Changing a nanobody's interface with NifX

The target is NifX, a nitrogenase iron-molybdenum cofactor biosynthesis protein from Methanothermobacter, and the binder is a 121-residue nanobody. All structures and binding effects here are computed, not measured.

Target sequence: MMVIHVIRIAVASDDGRYVNRHFADADAFIVFERIDNEIKFSEIRKLDGGKIEKHDDRWRRVLDLIDDCEIVICRRIGEKPLEEAKRRGVIVFESDDGIAAAILKSLTELNISCRV

Starting nanobody: QVQLQESGGGLVQAGGSLRLSCTTSGFTDNIVVLSWFRQAPGEEREFVGAIDFGGDTIDYADSVKGRFTISRDNAKNTFYLQMNSLKTEDTAVYYCARLDRVGVFNFRIVWGQGTQVTVSS

Computed backbone of the complex, before any changes:
Amino acid sequence: MMVIHVIRIAVASDDGRYVNRHFADADAFIVFERIDNEIKFSEIRKLDGGKIEKHDDRWRRVLDLIDDCEIVICRRIGEKPLEEAKRRGVIVFESDDGIAAAILKSLTELNISCRV
Amino acid sequence: QVQLQESGGGLVQAGGSLRLSCTTSGFTDNIVVLSWFRQAPGEEREFVGAIDFGGDTIDYADSVKGRFTISRDNAKNTFYLQMNSLKTEDTAVYYCARLDRVGVFNFRIVWGQGTQVTVSS
Repeated sequence: MMVIHVIRIAVASDDGRYVNRHFADADAFIVFERIDNEIKFSEIRKLDGGKIEKHDDRWRRVLDLIDDCEIVICRRIGEKPLEEAKRRGVIVFESDDGIAAAILKSLTELNISCRV
Repeated sequence: QVQLQESGGGLVQAGGSLRLSCTTSGFTDNIVVLSWFRQAPGEEREFVGAIDFGGDTIDYADSVKGRFTISRDNAKNTFYLQMNSLKTEDTAVYYCARLDRVGVFNFRIVWGQGTQVTVSS
């Protein structure tokens, strides 16, 4: 039985044009969904509660926000959050490109589409 | 329906040059990225280079920078990859790809069929 696989891609951007936020500093992610060769906007996810909580785990809260995504695209990522992203099966792609170009480039990291 | 067709692949000696062409049905206002990818046997598809219309930039993978050049001819609806100083590790099927905007925040990828480039030592 074939299961249609939706690939979720989270992009750290505060201007909607470029990948311009570091992973742990990002306040919002633009989430896209890919099915076959179609890539559609899904939602904007925001990290609201981080202002009240202890600061030593901000990157963990960012990961919790987007760990259902197969790919996360950000300007840069630190070693600890990268290790944890890998453990959770999240592919991290560092980029400073325009969002569309970054999404296209990142898809080579997964190669789980049906190669259409 | 948008289609892409690559041509210009073949067998070439290391150090040689080859020019790939990608012809597409219409260069339209909705194109946001034109790109080349490649895939060697048993490996994942790899980015080679792209024209990003949103940023007015041309980018290359580090492995090909300085050796490969991307250009286009809008009158011919054609996109090129000039490959110089070819190495055996450049052996792959080369694909052109087109990323179209089909909504305010929606995109569609169109892939070509691929053209084989073989670099012999």

Residues are numbered sequentially along each chain, not by an antibody scheme.

In the starting design, CDR3 lies alongside a target strand. Binder residues F105, F107 and I109 form backbone hydrogen bonds with the target's F41, I39 and N37, respectively, while binder R108 makes a salt bridge with target E38. A neighboring target helix presents A100, A101, L104, K105 and T108, which the nanobody covers with V32 and V33 of CDR1, D52 of CDR2, L99 of CDR3 and framework residues F37 and F47.

Each variant is built on the best design so far, called the template, and is compared with it.

1. Bearing L99Y, the nanobody is predicted to bind the target far less strongly. In the template, this CDR3 leucine rests against A100 and L104 on the target helix. With tyrosine, the complex cannot be modeled reliably, so there are no new contacts to inspect. A rigid ring with a polar tip is probably a poor fit for the nonpolar space that leucine occupies. The template keeps L99.

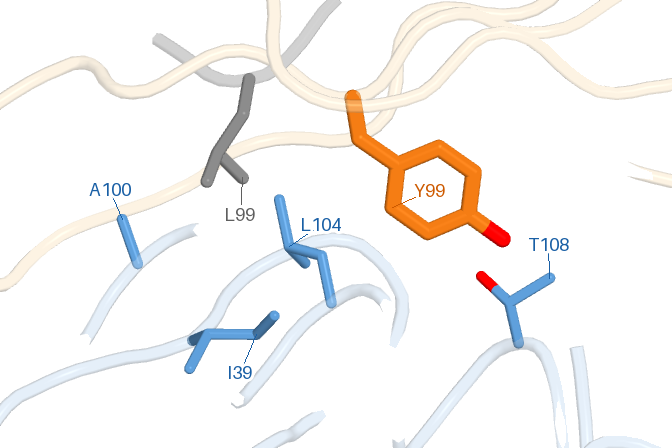
L99Y near target I39, A100, L104 and T108, with the old side chain in gray, the new one in orange and target residues in blue. In every panel, a dashed line is a polar contact in that particular model; the text goes by what most predictions agree on, which may be fewer bonds.

2. Modeling suggests that, with G54P, the binder roughly retains its affinity. The CDR2 glycine only grazes target Y18, and proline makes no lasting contact. Proline restricts the backbone much more than glycine does, but this peripheral spot seems to accept the constraint. The change is not carried forward.

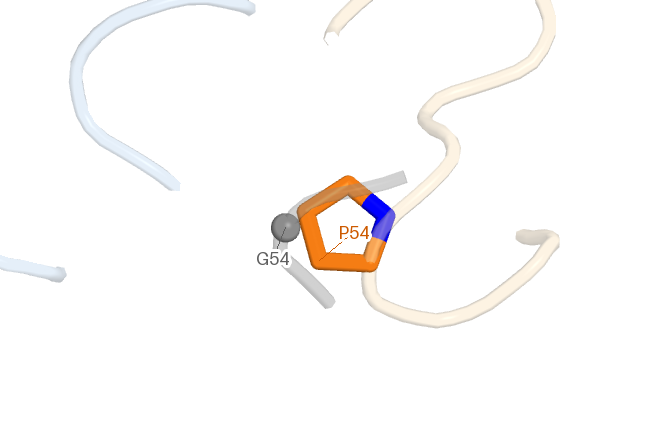
G54P, with no target residue near enough to be drawn.

3. Taken on its own, F107I appears to strongly disfavor binding in the model. The phenylalanine belongs to the CDR3 stretch that pairs with the target strand, and it touches both I39 on that strand and A100 on the target helix. The isoleucine variant finds no dependable binding position. Being hydrophobic is apparently not enough here, perhaps because a shorter, branched side chain cannot span the two surfaces. The change is dropped.

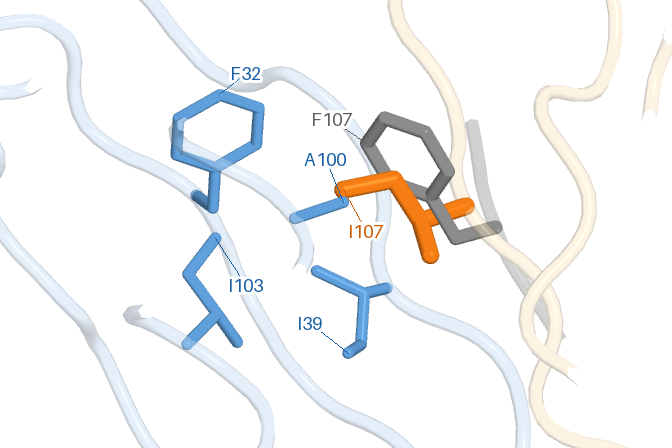
F107I beside target F32, I39, A100 and I103.

4. The F105G variant is expected to leave the nanobody about as able to bind as before. Removing this CDR3 ring ends its packing against target F41, but the backbone hydrogen bond to F41 survives, since it needs no side chain. That suggests the backbone matters more than the ring at this position. The template stays as it is.

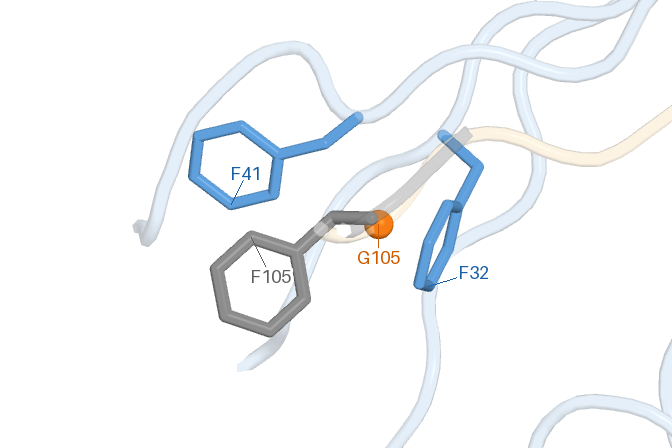
F105G with target F32 and F41.

5. With S35L, the nanobody is predicted to bind much more weakly. The small CDR1 serine just brushes target L104, and with leucine there is no trustworthy model of the complex. The extra bulk may be hard to accommodate among this template's surrounding side chains, though the contacts do not establish a cause. S35 stays.

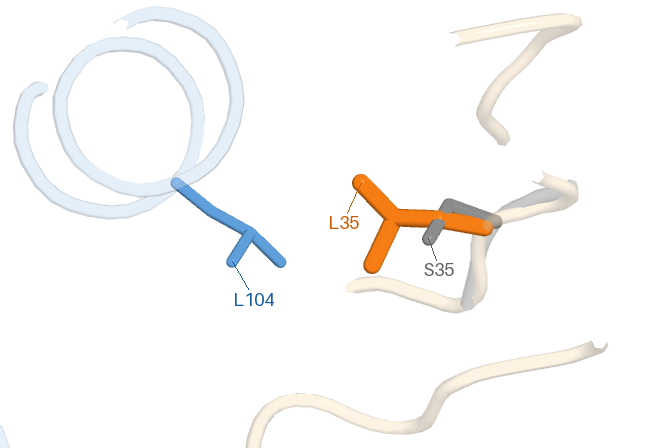
S35L next to target L104.

6. Modeling suggests that affinity holds about steady after D59H. The CDR2 aspartate has mixed surroundings, forming a salt bridge with target K105 while sitting near the like charge of target D97. Histidine gives up the bridge and only skims D97, and binder V33 picks up contact with target A100. Losing an attraction and a repulsion together may roughly cancel out. The template keeps D59.

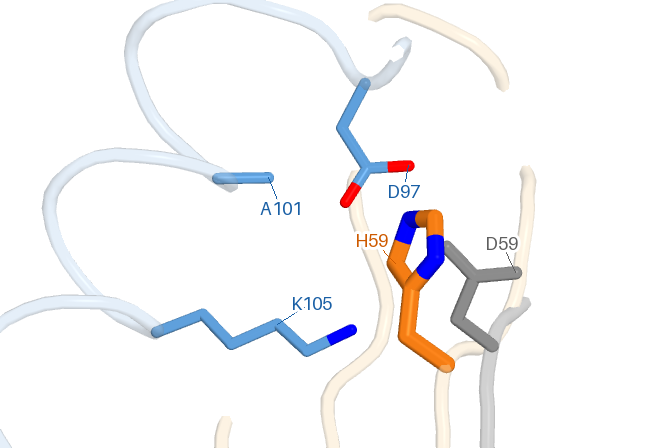
D59H among target D97, A101 and K105.

7. By itself, F107N is computed to disfavor binding heavily. The CDR3 ring that lies against target I39 and A100 gives way to a small polar amide, and the nanobody can no longer be placed with confidence. Together with the isoleucine result, this suggests that the site needs a broad nonpolar surface, which asparagine cannot supply. The change is set aside.

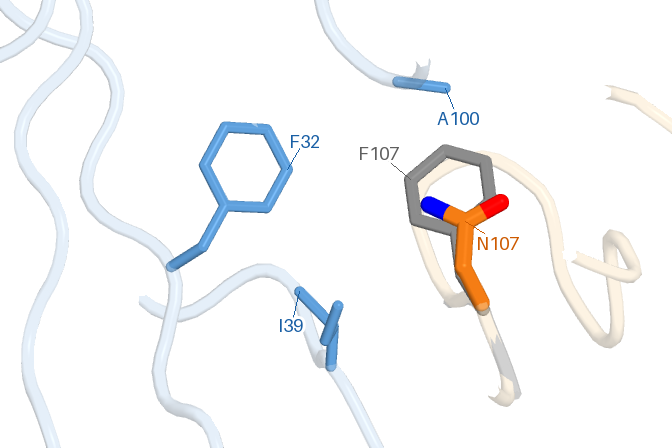
F107N facing target F32, I39 and A100.

8. The N106I variant is expected to leave the binder less able to bind. In CDR3, asparagine lies against target K40 and hydrogen bonds to the backbone of target F41. Isoleucine touches target E38 and K40 but loses that bond, and binder R108 stops packing against E38. Nonpolar contact seems a poor replacement for a hydrogen bond beside these charged residues. The template is unchanged.

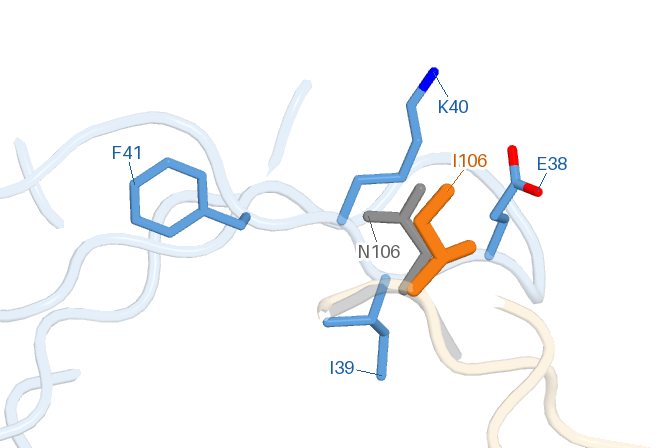
N106I along target E38, I39, K40 and F41.

9. Bearing F107W, the nanobody is predicted to bind more strongly. Tryptophan preserves the backbone hydrogen bond with target I39 and the packing against I39 and A100, and it also reaches target F32, I99 and I103. The larger ring system appears to fill the hydrophobic space between strands and helix more completely, which also fits the poor showing of isoleucine and asparagine. This variant becomes the template.

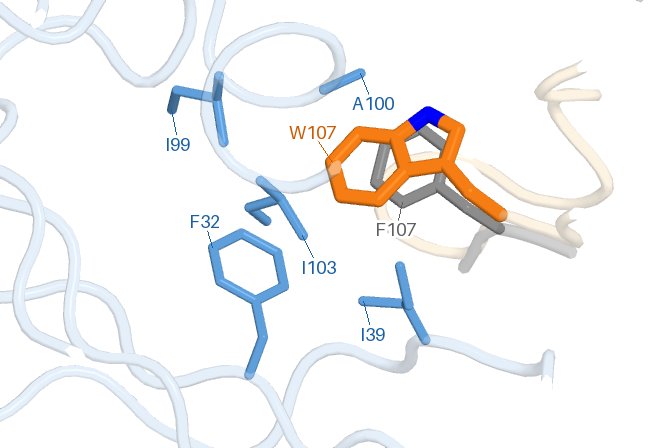
F107W amid target F32, I39, I99, A100 and I103.

10. Modeling suggests that, with I31T+F53L, the binder keeps about the same affinity. Neither position 31 in CDR1 nor position 53 in CDR2 has a consistent contact with the target, before or after. Trimming these hydrophobic side chains therefore seems to cost the interface little. Neither change is kept.

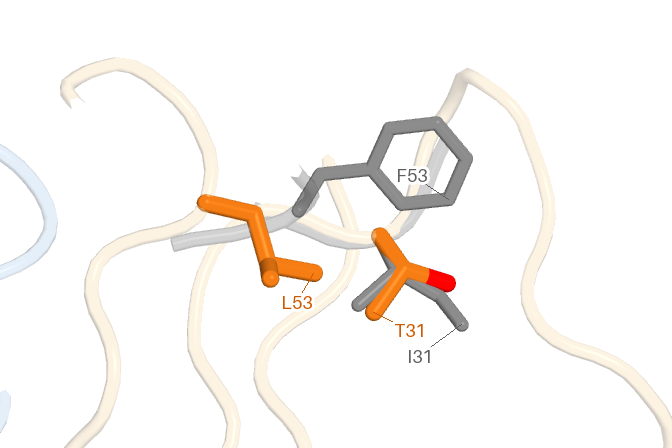
I31T+F53L, with no target residue close enough to show.

11. Taken together, V102L+N106H appear to favor binding in the model. Both changes are in CDR3. Leucine settles against target E38, which valine hardly reaches. Histidine keeps the contact with target K40 and trades asparagine's hydrogen bond to the F41 backbone for one to E38. Elsewhere, binder F105 gains packing against target I30, while binder E44 and W107 lose theirs against target N111 and I99, respectively. Closer engagement of E38 is a plausible reason for the gain, but neither change can be credited alone. Both enter the template.

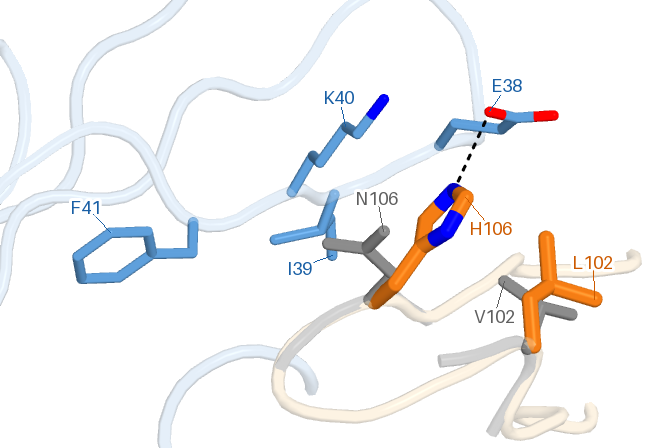
V102L+N106H alongside target E38, I39, K40 and F41.

12. The H106Y variant is expected to bind about as well as the template. Like histidine, tyrosine hydrogen bonds to target E38 and lies against target K40, and it adds some packing on E38. With the isoleucine result in mind, a hydrogen-bonding group seems more valuable here than extra surface. H106 stays.

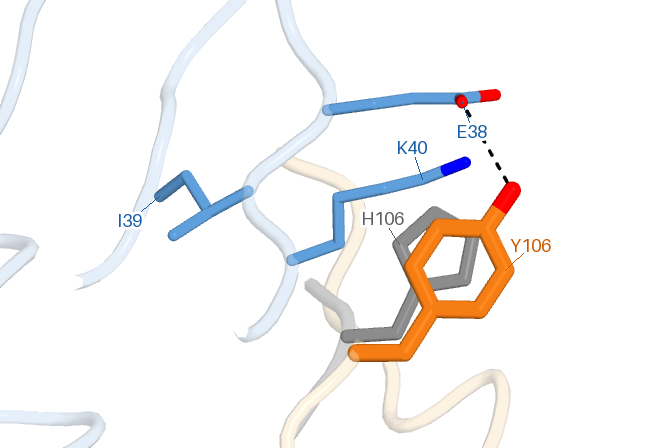
H106Y near target E38, I39 and K40.

13. With I109H, the nanobody is predicted to bind less strongly. In this template, the CDR3 isoleucine touches target N37, I39 and L107. Histidine keeps the backbone pairing with N37, adds another hydrogen bond to it, and touches target R34, N37, I39 and L104. Binder R108 also gains contact with N37, while binder W111 loses its hydrogen bond to that residue. The contacts do not clearly explain the decline, although placing a polar ring against hydrophobic residues may carry a cost. The template keeps I109.

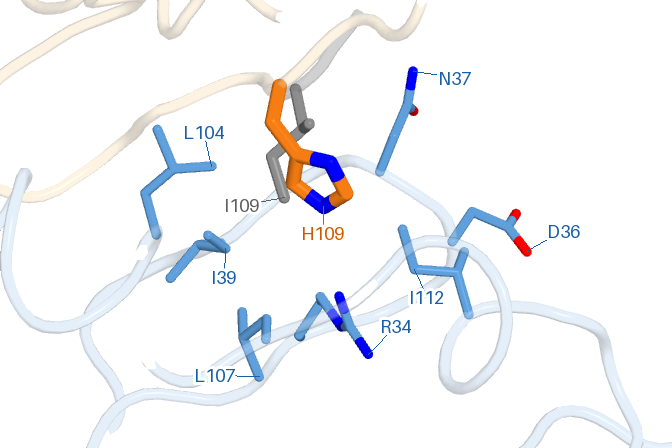
I109H surrounded by target R34, D36, N37, I39, L104, L107 and I112.

14. Modeling suggests that, with G55V, the binder gains affinity. The CDR2 glycine has no regular contact with the target, whereas valine rests on the target's loop residues Y18 and G98. Other packing shifts too: binder V33, E44 and D52 gain it with target A100, N111 and A101, while binder V33, I58 and D59 lose it with target L104, A101 and K105. The simplest reading is that a compact nonpolar side chain makes use of an available patch. G55V joins the template.

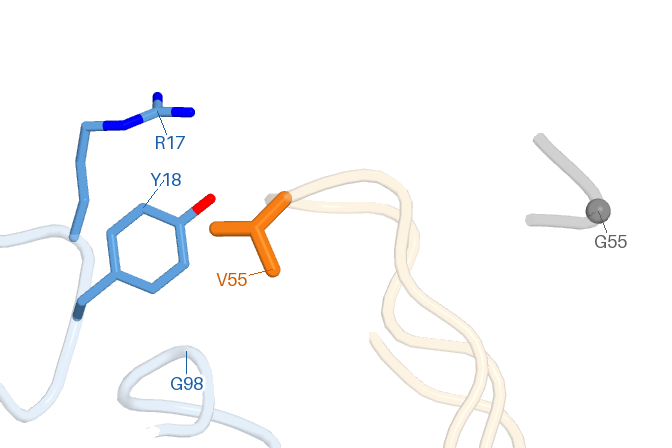
G55V with target R17, Y18 and G98, the old binder overlaid on the new pose.

15. As a pair, V32I+S35L appear roughly neutral for predicted binding. In CDR1, position 32 loses its faint contact with target A100, while leucine at 35 packs against target L104 and K105, where serine only grazes L104. Binder V33 gains contact with L104 as binder F37 loses it, among other shifts. S35L alone was severely unfavorable in variant 5, so its effect seems to depend on context. Either V32I or the intervening template changes could account for the difference. The pair is not adopted.

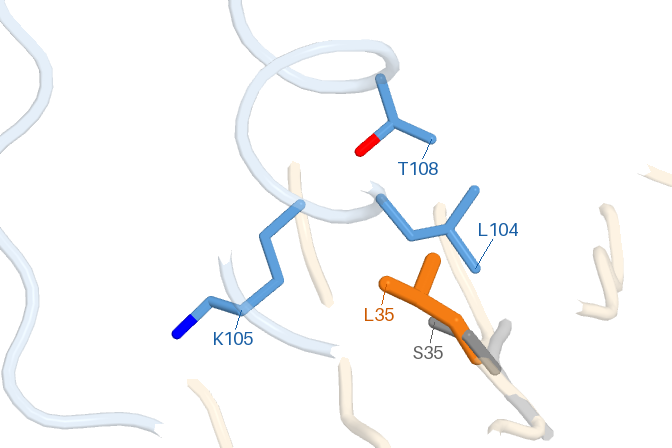
S35L beside target L104, K105 and T108.

16. The D59S variant is expected to leave binding about where it is. Serine replaces the salt bridge to target K105 with a hydrogen bond and removes the negative charge near target D97. Binder L99 and I109 lose packing against target L104 and N37, respectively. As with histidine, the gains and losses of removing this charge seem to balance. D59 remains.

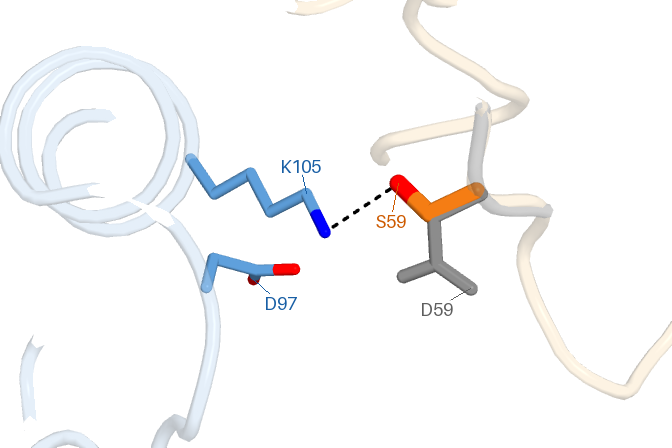
D59S with target D97 and K105.

17. Bearing I109Y, the nanobody is predicted to bind with essentially unchanged strength. Tyrosine retains isoleucine's contacts with target N37 and I39, extends to R34, L104 and L107, and adds hydrogen bonds, including ones to R34 and the D36 backbone. Its neighbors W107 and R108 also gain contacts, but binder V33, D52 and L99 each lose one on the target helix. A closer fit along CDR3 may be offset by a looser fit over the helix. I109 stays.

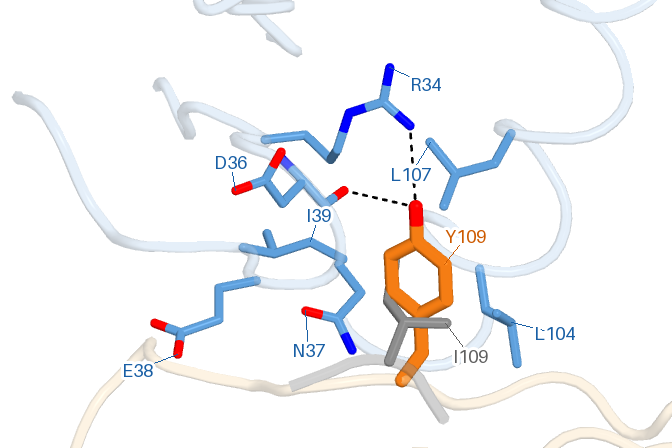
I109Y among target R34, D36, N37, E38, I39, L104 and L107.

18. Modeling suggests that, with G54I+L99R, the binder loses a great deal of affinity. In the template, G54 lightly touches target R17, and L99 sits against target A100 and L104. The variant gives no reliable bound structure. Arginine is the likelier culprit, since it brings a charge to a nonpolar patch where tyrosine also fared badly, but a contribution from G54I cannot be excluded. Both changes are dropped.

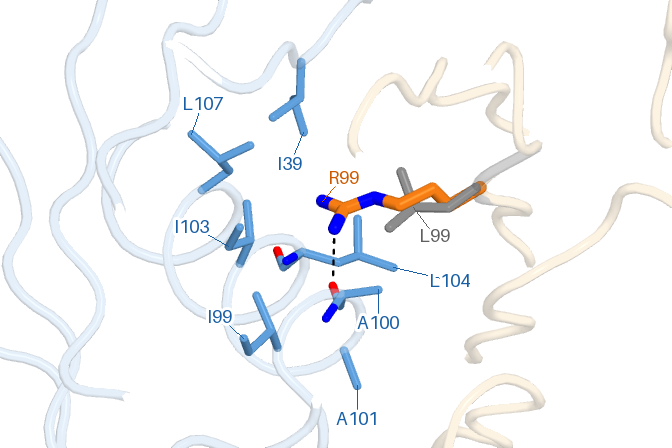
L99R near target I39, A100, L104 and neighboring residues.

19. Taken together, G54Y+D59G appear about neutral for binding in the model. Where glycine only brushes target R17, tyrosine packs against it and hydrogen bonds to the backbone of target G16. Glycine at 59 gives up the salt bridge with target K105. Binder R45 and W111 gain contact with target T108, and binder E44 loses it with target N111. The two CDR2 changes may offset each other, or each may matter little. Neither is kept.

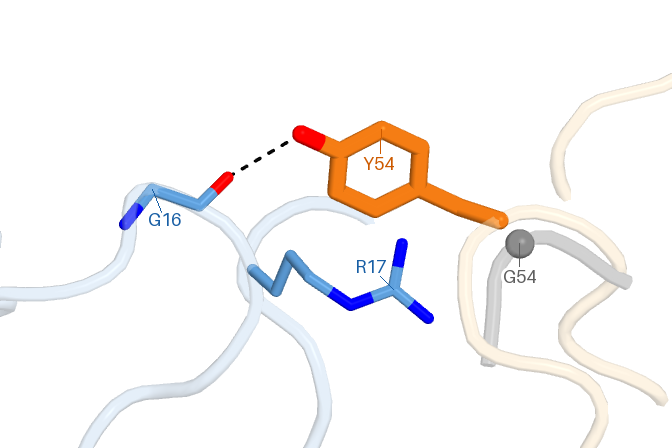
G54Y next to target G16 and R17.

The best design overall is variant 14, which carries G55V+V102L+N106H+F107W relative to the start. It is predicted to bind far better than the starting nanobody, and its interface is modeled with confidence.

Final nanobody: QVQLQESGGGLVQAGGSLRLSCTTSGFTDNIVVLSWFRQAPGEEREFVGAIDFGVDTIDYADSVKGRFTISRDNAKNTFYLQMNSLKTEDTAVYYCARLDRLGVFHWRIVWGQGTQVTVSS

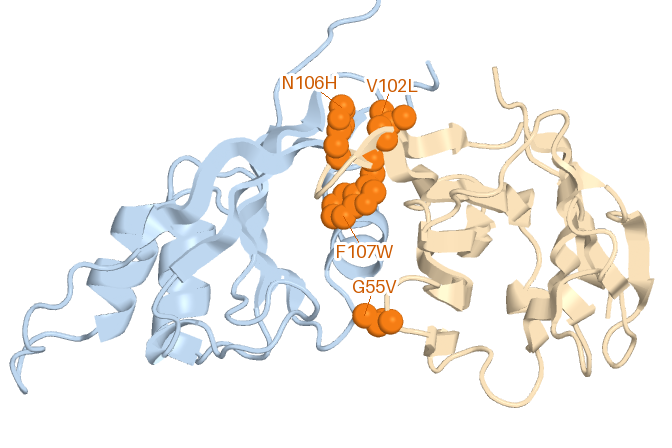
The whole final complex, with the target in pale blue, the binder in pale orange and the side chains that differ from the start as orange spheres.

For this face of NifX, the predictions favor a CDR3 that pairs its backbone with target N37, I39 and F41 while hydrophobic side chains cover the adjacent helix. The clearest preferences are tryptophan at binder position 107, between the target's strands and helix, and leucine at 99, against target A100 and L104. Binder V33, F37 and F47 also cover the helix, though no variant tests them.

Around that core, the predictions favor valine at binder position 55, against target Y18 and G98, and the combination of leucine at 102 with a hydrogen-bonding histidine or tyrosine at 106, beside target E38. Isoleucine and tyrosine serve about equally at 109. Binder positions 31, 53, 59 and 105 tolerate the changes tried, and 54 accepts proline or, alongside D59G, tyrosine.

The predictions argue against smaller, nonaromatic side chains at 107, tyrosine and probably arginine at 99, isoleucine at 106 and histidine at 109. Leucine at 35 is a risk that depends on the rest of the binder. Extra contacts alone do not ensure better predicted binding: the clearest gains come from fitting nonpolar side chains to the target's surface while preserving the backbone pairing.